Nanobody design against a Microbacteriaceae thioesterase

This site on a Microbacteriaceae thioesterase poses a problem of mixed chemistry. Its strands set hydrophobic side chains among arginines and acidic residues, while its loops expose polar backbone. A binder has to cover the nonpolar patches without leaving the neighbouring charges and hydrogen-bonding groups unsatisfied.

Target sequence: MNSSRRPFATRWNDNDVFGHLNNTVYYTAMDTTITSWLITNGHFDIETSETLAFCVSSSCRFIEPASFPDTLEVVLRAGKVGTTSIVWALDLFRTSDGLQVAAGEFVHVFVGRDTKRPVPIPATLREAVEAELVG

Starting nanobody (VHH): EVQLVESGGGLVQAGGSLRLSCAASGRISSDYSMGWFRQAPGKERTFVARIYWRNGIQYYADSVKGRFTISRDNAKNTVYLQMNSLKPEDTAIYYCAARDNSGGYGRKDYWGQGTQVTVSS

Structure prediction before any mutation:
Amino acid sequence: MNSSRRPFATRWNDNDVFGHLNNTVYYTAMDTTITSWLITNGHFDIETSETLAFCVSSSCRFIEPASFPDTLEVVLRAGKVGTTSIVWALDLFRTSDGLQVAAGEFVHVFVGRDTKRPVPIPATLREAVEAELVG
Amino acid sequence: EVQLVESGGGLVQAGGSLRLSCAASGRISSDYSMGWFRQAPGKERTFVARIYWRNGIQYYADSVKGRFTISRDNAKNTVYLQMNSLKPEDTAIYYCAARDNSGGYGRKDYWGQGTQVTVSS
Repeated sequence: MNSSRRPFATRWNDNDVFGHLNNTVYYTAMDTTITSWLITNGHFDIETSETLAFCVSSSCRFIEPASFPDTLEVVLRAGKVGTTSIVWALDLFRTSDGLQVAAGEFVHVFVGRDTKRPVPIPATLREAVEAELVG
Repeated sequence: EVQLVESGGGLVQAGGSLRLSCAASGRISSDYSMGWFRQAPGKERTFVARIYWRNGIQYYADSVKGRFTISRDNAKNTVYLQMNSLKPEDTAIYYCAARDNSGGYGRKDYWGQGTQVTVSS
């Protein structure tokens, strides 16, 4: 039912030399969750979409350490939904005890595929985000 | 500054059900989680279930998935643990916990005093 929650399995080599997930793994998990939600819900097709989403900023607050072989769950929400941009909010949890391990933000600006200039968020995407991910 | 009071423990036969309650006094913000832990005699306290106040997201220990359900009543600042299909292995003192996830120095965990659950075979 809720495609905004995505499991993320950690891998042996995700641990850095200190025995915890390298901070870049959290960004991969977040980015993949956003992109997977867009594709699975029909809002992005790599070959055909006339509107592209470019990430213009991203950030992550690290709350609790995690490590292989933890399983995480990434929860996607939307914050501000502007005319040409969406602020995605992501919360990451360790599933074994439900503890929040990170919280992050990605900002996407929607642009025309050919022009690379900002364009309005596609109407069907805006409707889905506002119905499913806001709040 | 959050105080937690558990209730609903007791003795029950295997296969039976109990419902635990945990009432919180003080302010619970959207950045809190509340949950249940348990401690059997001579064992470490272990995680049972957790619910997030903002969005109601729930997590369960593998040993209780499908049998226990955590829920909340925001109006009463109360969380519940519905425990079904109880097994002797579920015998423990059950503690309610709350955690402030808003950040800052030294995250605060708040604990109740515990309620005994005993499951007889």

Residues are numbered sequentially along each chain, not by an antibody scheme. All structures and outcomes here are computed, so each change in binding is a prediction rather than a measurement.

At the start, the binder's CDR2 lies across the target's V75, F93 and the loop from T95 to Q100, with framework residue F47 against that loop's S96 and D97. In CDR3, R99 and R107 form salt bridges with target E64. Each mutation is made in the binder and judged against the running best.

Trial 1. N55Y, in CDR2, is predicted to be helpful. The asparagine has no stable contact with the target, whereas the tyrosine packs against target R77. A ring reaches farther than an amide and offers a flat face to an arginine, which plausibly accounts for the gain. Binder R50, I57 and N101 also pick up packing against target L99, F93 and Q100, respectively. The mutation is carried forward.

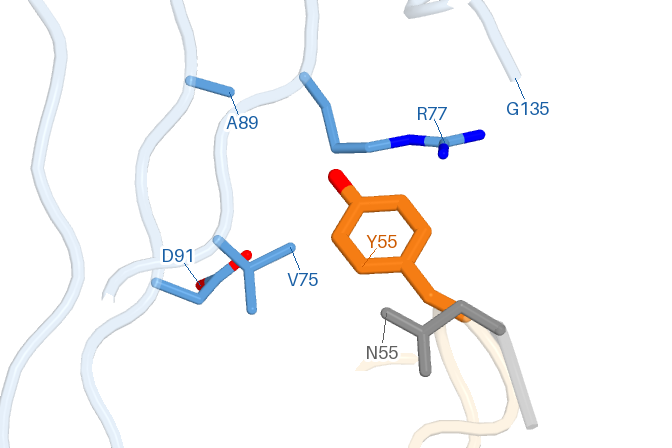
N55Y, with the old side chain in gray, the new one in orange, and target residues including V75, R77 and D91 in blue. In every panel, a dashed line is a polar contact in that particular model; the discussion ignores those that don't recur across predictions.

Trial 2. W53L, also in CDR2, is predicted to be harmless, with no real gain. Neither tryptophan nor leucine engages the target consistently, so shrinking this side chain appears to cost the interface nothing. W53 stays.

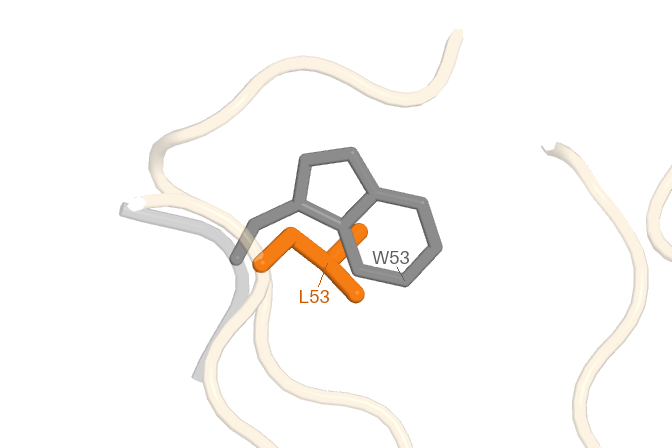
W53L, with no target residue near enough to be drawn.

Trial 3. For Y59H in CDR2, the prediction is that it is very harmful. The tyrosine hydrogen-bonds to target E73 and rests against F93, T95 and G98. With histidine, the complex cannot be modelled reliably, so there are no new contacts to read. The shorter, more polar ring probably cannot both reach the glutamate and cover that patch. Y59 is retained.

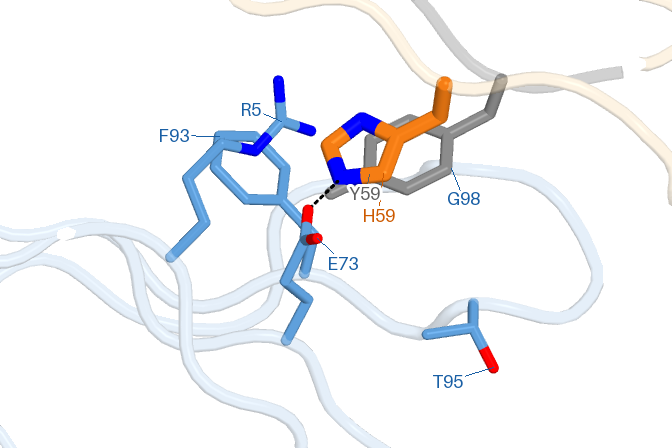
Y59H beside target R5, E73, F93, T95 and G98.

Trial 4. Y59P is likewise predicted to be very harmful, and leaves no trustworthy binding geometry. Proline offers neither a hydroxyl for target E73 nor an aromatic ring for F93, and it may also distort the binder's backbone. The tyrosine again stays.

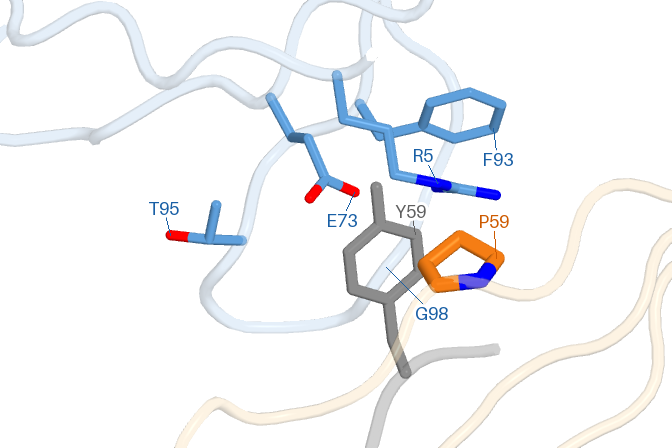
Y59P with target R5, E73, F93, T95 and G98 around it.

Trial 5. In CDR3, R107A is predicted to be helpful. The arginine's starting salt bridge to target E64 no longer holds steadily in the running best, and the alanine only grazes E64. These contacts do little to explain the gain, though dropping a long, unpaired charged side chain may let the loop settle more easily. A107 joins Y55 in the running best.

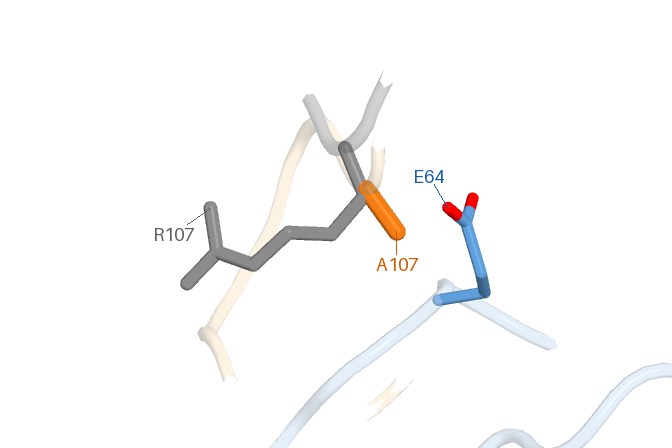
R107A and target E64.

Trial 6. G103R, in CDR3, comes out as harmless in the prediction, without being an improvement. The glycine's backbone hydrogen-bonds to target R61, while the arginine merely brushes R61 and I63. Binder R50 also loses its bond to the backbone of target G98. Those losses seem tolerable, and the added charge finds no partner. G103 is kept.

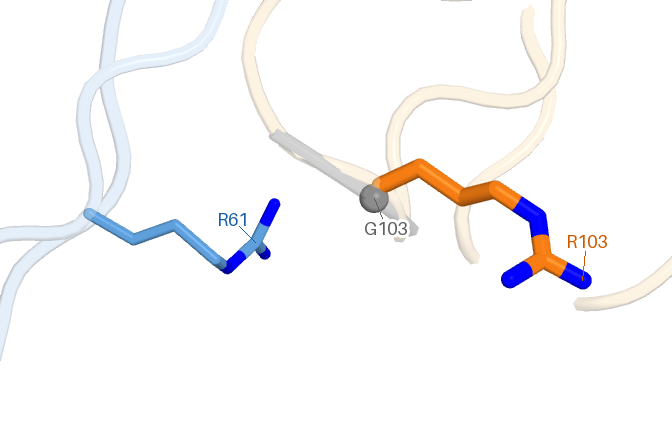
G103R next to target R61.

Trial 7. Y105W, further along CDR3, is predicted to make little difference. The tyrosine lies along target F62, I63, E64 and P65, whereas the tryptophan packs against P65 alone. Since the narrower contact serves about as well, broad coverage here may contribute little. Y105 remains.

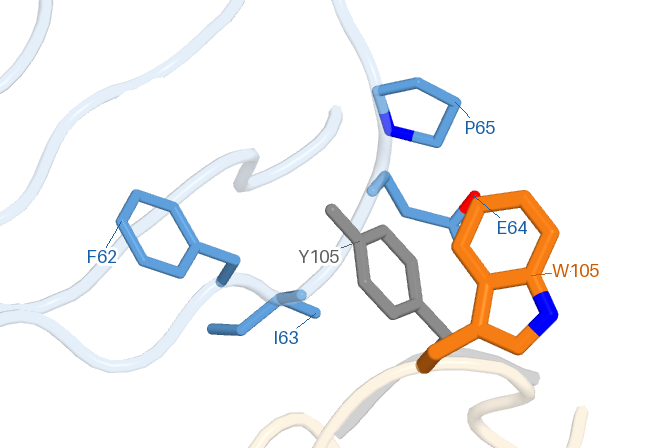
Y105W alongside target F62, I63, E64 and P65.

Trial 8. N101G, in CDR3, is predicted to be harmful. The asparagine packs against target Q100 and bonds through its backbone to R61, which the glycine hardly reaches. Binder S102 and G103 lose their backbone bonds to R61 too, and R50 loses its bond to target G98. The spread of these losses suggests that the asparagine helps hold the loop in shape. The mutation is dropped.

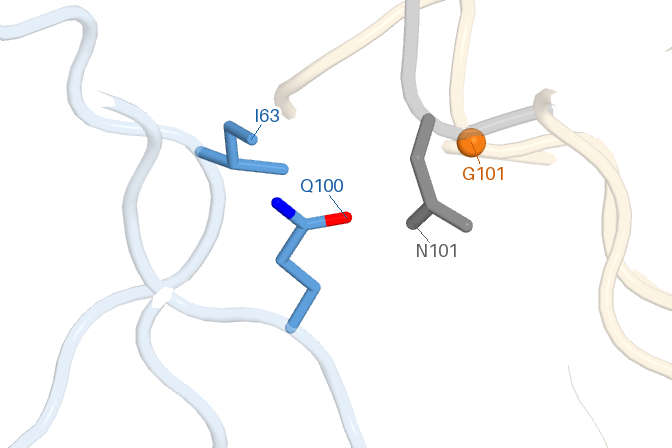
N101G near target I63 and Q100.

Trial 9. The prediction for N101L is also harmful. Leucine has only glancing contact with target R61, I63 and Q100. The backbone bonds from binder positions 101 and 102 to R61 disappear, as does the bond from R50 to target G98. Because leucine is close to asparagine in size, the two substitutions together suggest a need for the polar amide or asparagine's backbone preferences, beyond simple bulk. N101 stays.

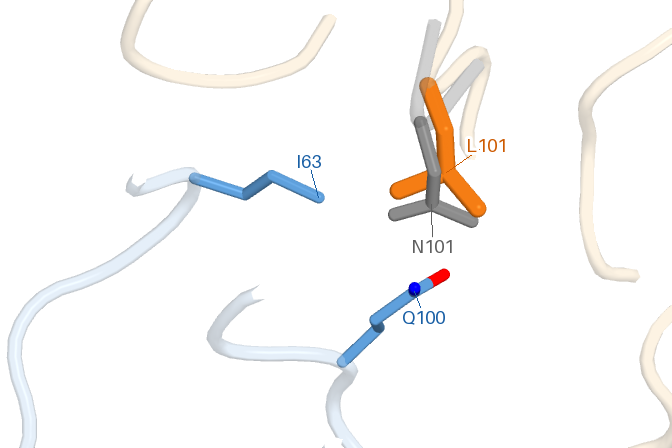
N101L near target I63 and Q100.

Trial 10. Y105H is predicted to be harmless but no better. Tyrosine's packing along target F62 to P65 gives way to faint contact with F62 and I63, while binder R54 gains a salt bridge to target D91. That bridge might offset some lost packing, although the tryptophan result already suggests an undemanding position. The running best is unchanged.

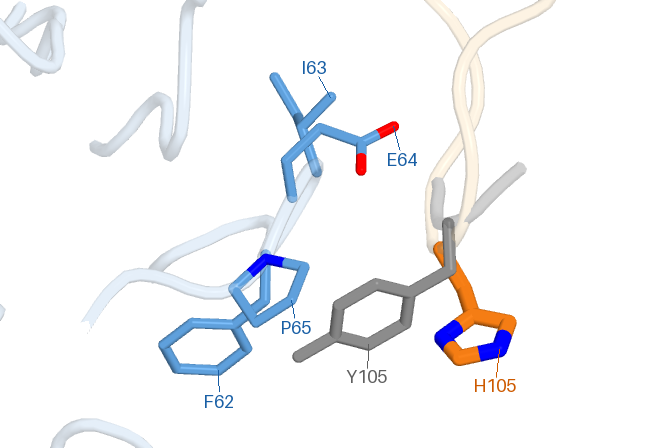
Y105H with target F62, I63, E64 and P65.

Trial 11. R50H, in CDR2, is predicted to be very harmful. The arginine hydrogen-bonds to the backbone of target D97 and G98 and packs against G98 and L99. Histidine keeps only the bond to D97, and binder I57 loses its packing on target F93. Arginine's length and several donor groups seem to let it span this loop in a way that a short ring cannot. R50 is retained.

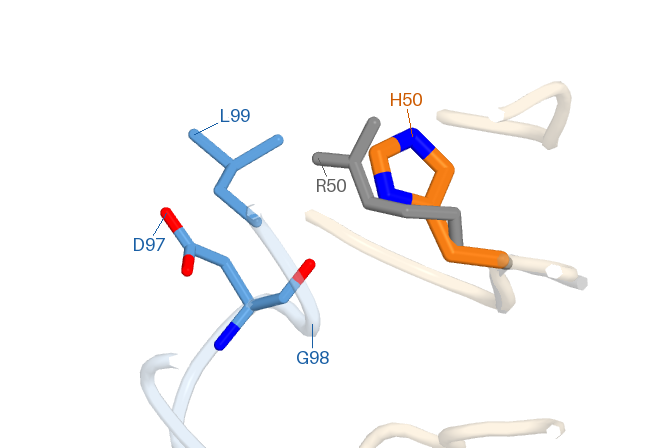
R50H beside target D97, G98 and L99.

Trial 12. Y52I, in CDR2, is predicted to be very helpful. The tyrosine packs against target F93, G98 and Q100 and hydrogen-bonds to the backbone of the latter two, while isoleucine keeps just the F93 packing. Binder R54 now packs against target M1 and R77, despite sharing R77's positive charge. Also lost are the bond from binder R50 to target G98 and the packing of I57 on F93 and of Y59 on E73.

A large gain is hard to read from so many losses. One possibility is that the compact, branched side chain lets CDR2 seat more closely on the strands. I52 is carried forward with Y55 and A107.

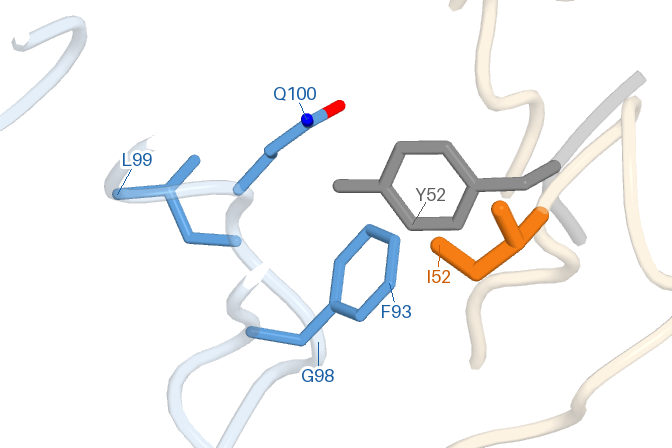
Y52I with target F93, G98, L99 and Q100.

Trial 13. Y55N, which restores the starting residue, is predicted to be harmful. In the running best the tyrosine now packs against target M1, S3, V75, R77, D91 and F93, and hydrogen-bonds to R77 and D91. Asparagine only skims V75, and binder R54 loses contact with target M1. The reversal supports the idea that a large ring with a polar tip suits this mixed patch. Y55 stays.

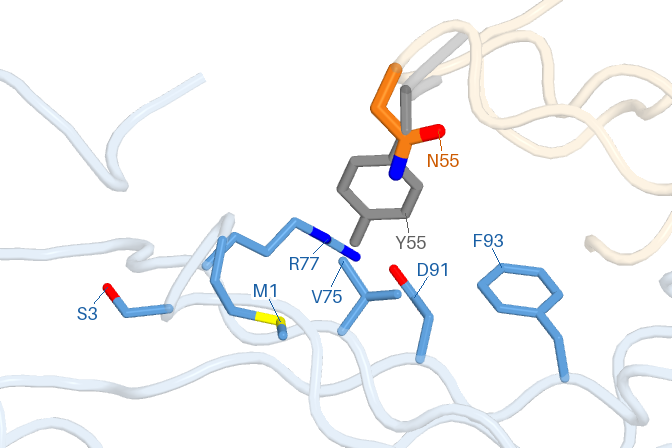
Y55N among target M1, S3, V75, R77, D91 and F93.

Trial 14. With G106S in CDR3, binding is predicted to be essentially unchanged. Both residues form a backbone-to-backbone hydrogen bond with target I63, so a small side chain appears to fit without adding anything. G106 is kept.

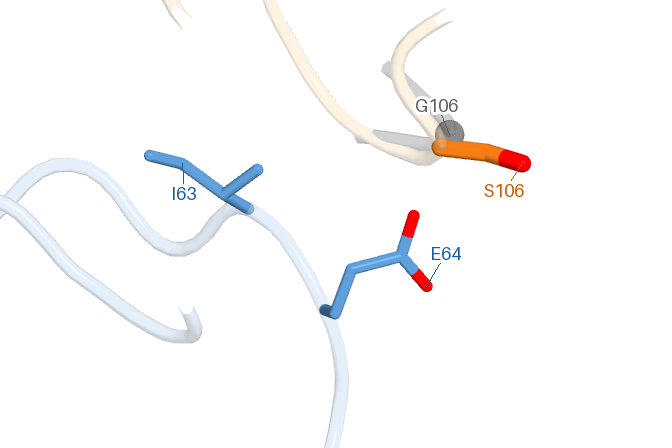
G106S beside target I63 and E64.

Trial 15. Y105F is predicted to be harmless, with no clear benefit. By now the tyrosine touches target F62, I63 and P65 only lightly, and phenylalanine packs against P65. Neither losing the hydroxyl nor firming up the proline contact seems to matter much, and Y105 remains.

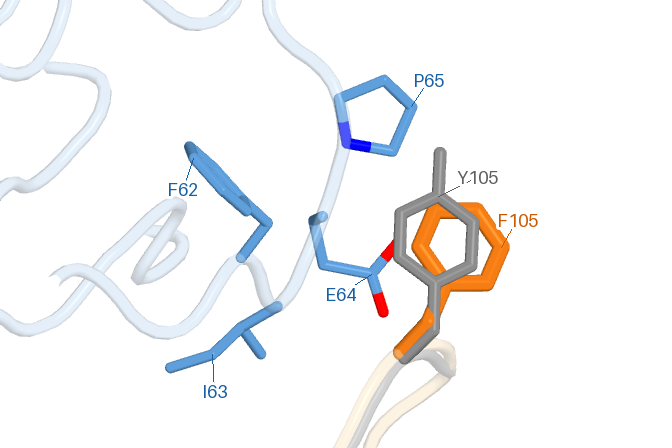
Y105F alongside target F62, I63, E64 and P65.

Trial 16. Y59H, now made in the running best that carries I52, is predicted to be harmful, though less severely than in trial 3. Histidine packs against target T95, D97 and G98 but lacks tyrosine's hydrogen bond to E73 and its packing on F93. Binder R50 also loses contact with target L99, and I57 with V75. This fits the earlier inference that the position needs tyrosine's reach, and Y59 is retained.

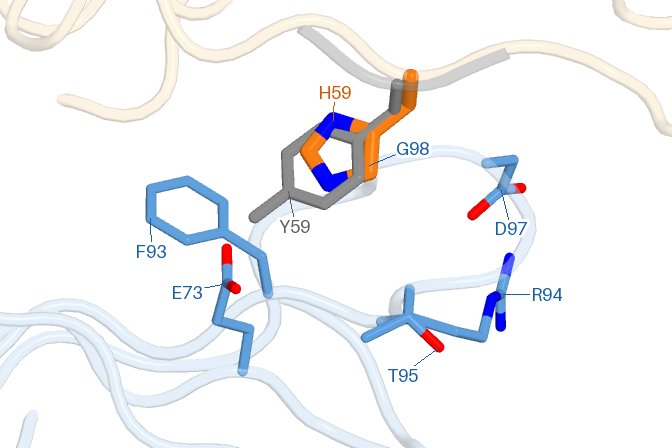
Y59H with target E73, F93, T95, D97 and G98 nearby.

Trial 17. G104S, in CDR3, is predicted to be neutral. The glycine scarcely meets target F62 and I63, and serine makes no lasting contact, so there is apparently little to lose or gain. G104 stays.

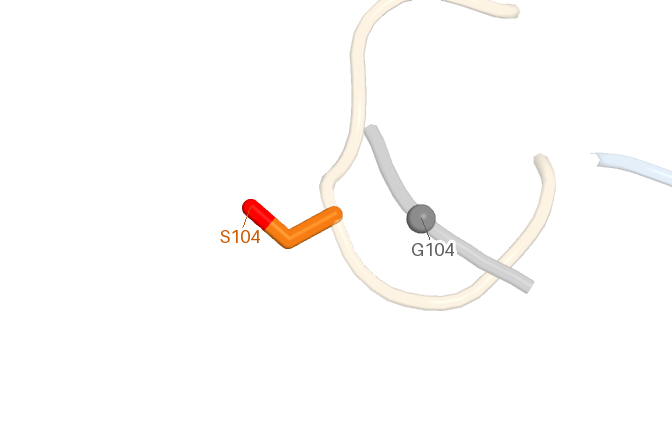
G104S, with no target residue close enough to appear.

Trial 18. The prediction for Y105L is that it is harmless and no more. Leucine brushes target F62 and I63, much as tyrosine does, and gives up the faint contact with P65. Even an aromatic ring seems dispensable here. The running best keeps Y105.

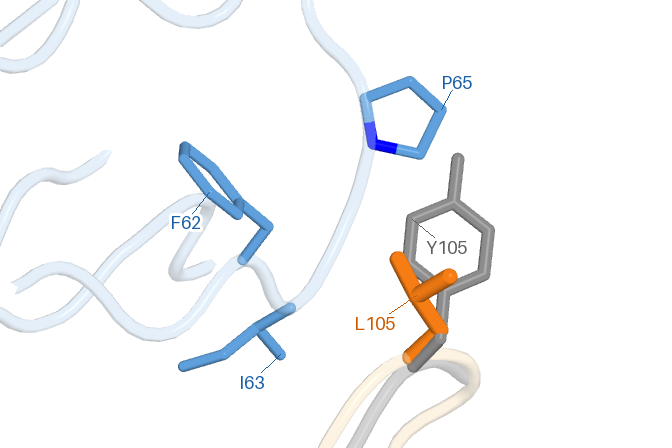
Y105L near target F62, I63 and P65.

The best design overall carries Y52I, N55Y and R107A. Its interface is modelled with confidence, and it is predicted to bind far better than the starting nanobody.

Final sequence: EVQLVESGGGLVQAGGSLRLSCAASGRISSDYSMGWFRQAPGKERTFVARIIWRYGIQYYADSVKGRFTISRDNAKNTVYLQMNSLKPEDTAIYYCAARDNSGGYGAKDYWGQGTQVTVSS

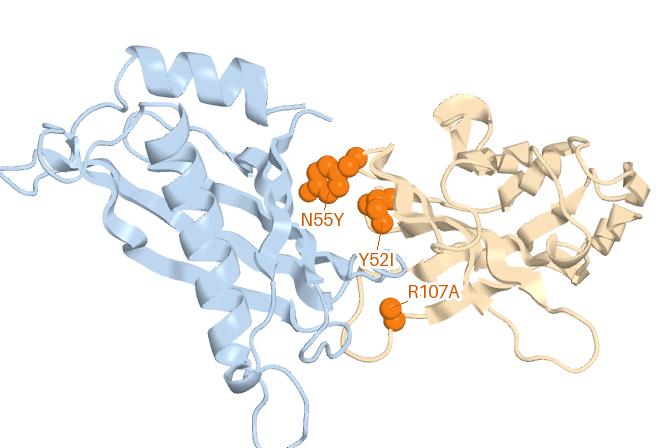
The final complex, with the target in pale blue, the binder in pale orange, and side chains that differ from the start as orange spheres.

Against this target, the predictions favor an interface carried by CDR2. Binder position 55 suits a tyrosine that covers the strand surface and bonds to target R77 and D91, and position 59 a tyrosine that reaches E73 while packing on F93. Position 50 favors a long hydrogen-bond donor, arginine, along the target's D97 to L99 loop. At 52, compact hydrophobic isoleucine against F93 is preferred to tyrosine, even at the cost of hydrogen bonds. Binder F47, R54, I57 and R99 also make contacts, including salt bridges from R54 to target D91 and R99 to E64, but their importance is untested.

CDR3 binds largely through its backbone, with N101 and G103 bonding to target R61, G106 to I63 and A107 to E64. Here the predictions favor asparagine at 101 and small alanine over arginine at 107. Binder positions 53 and 103 to 106 tolerate the substitutions tried but gain nothing from them. The changes to avoid are shortening the side chains at 50, 55 or 59 and replacing N101 with glycine or a hydrophobic residue such as leucine.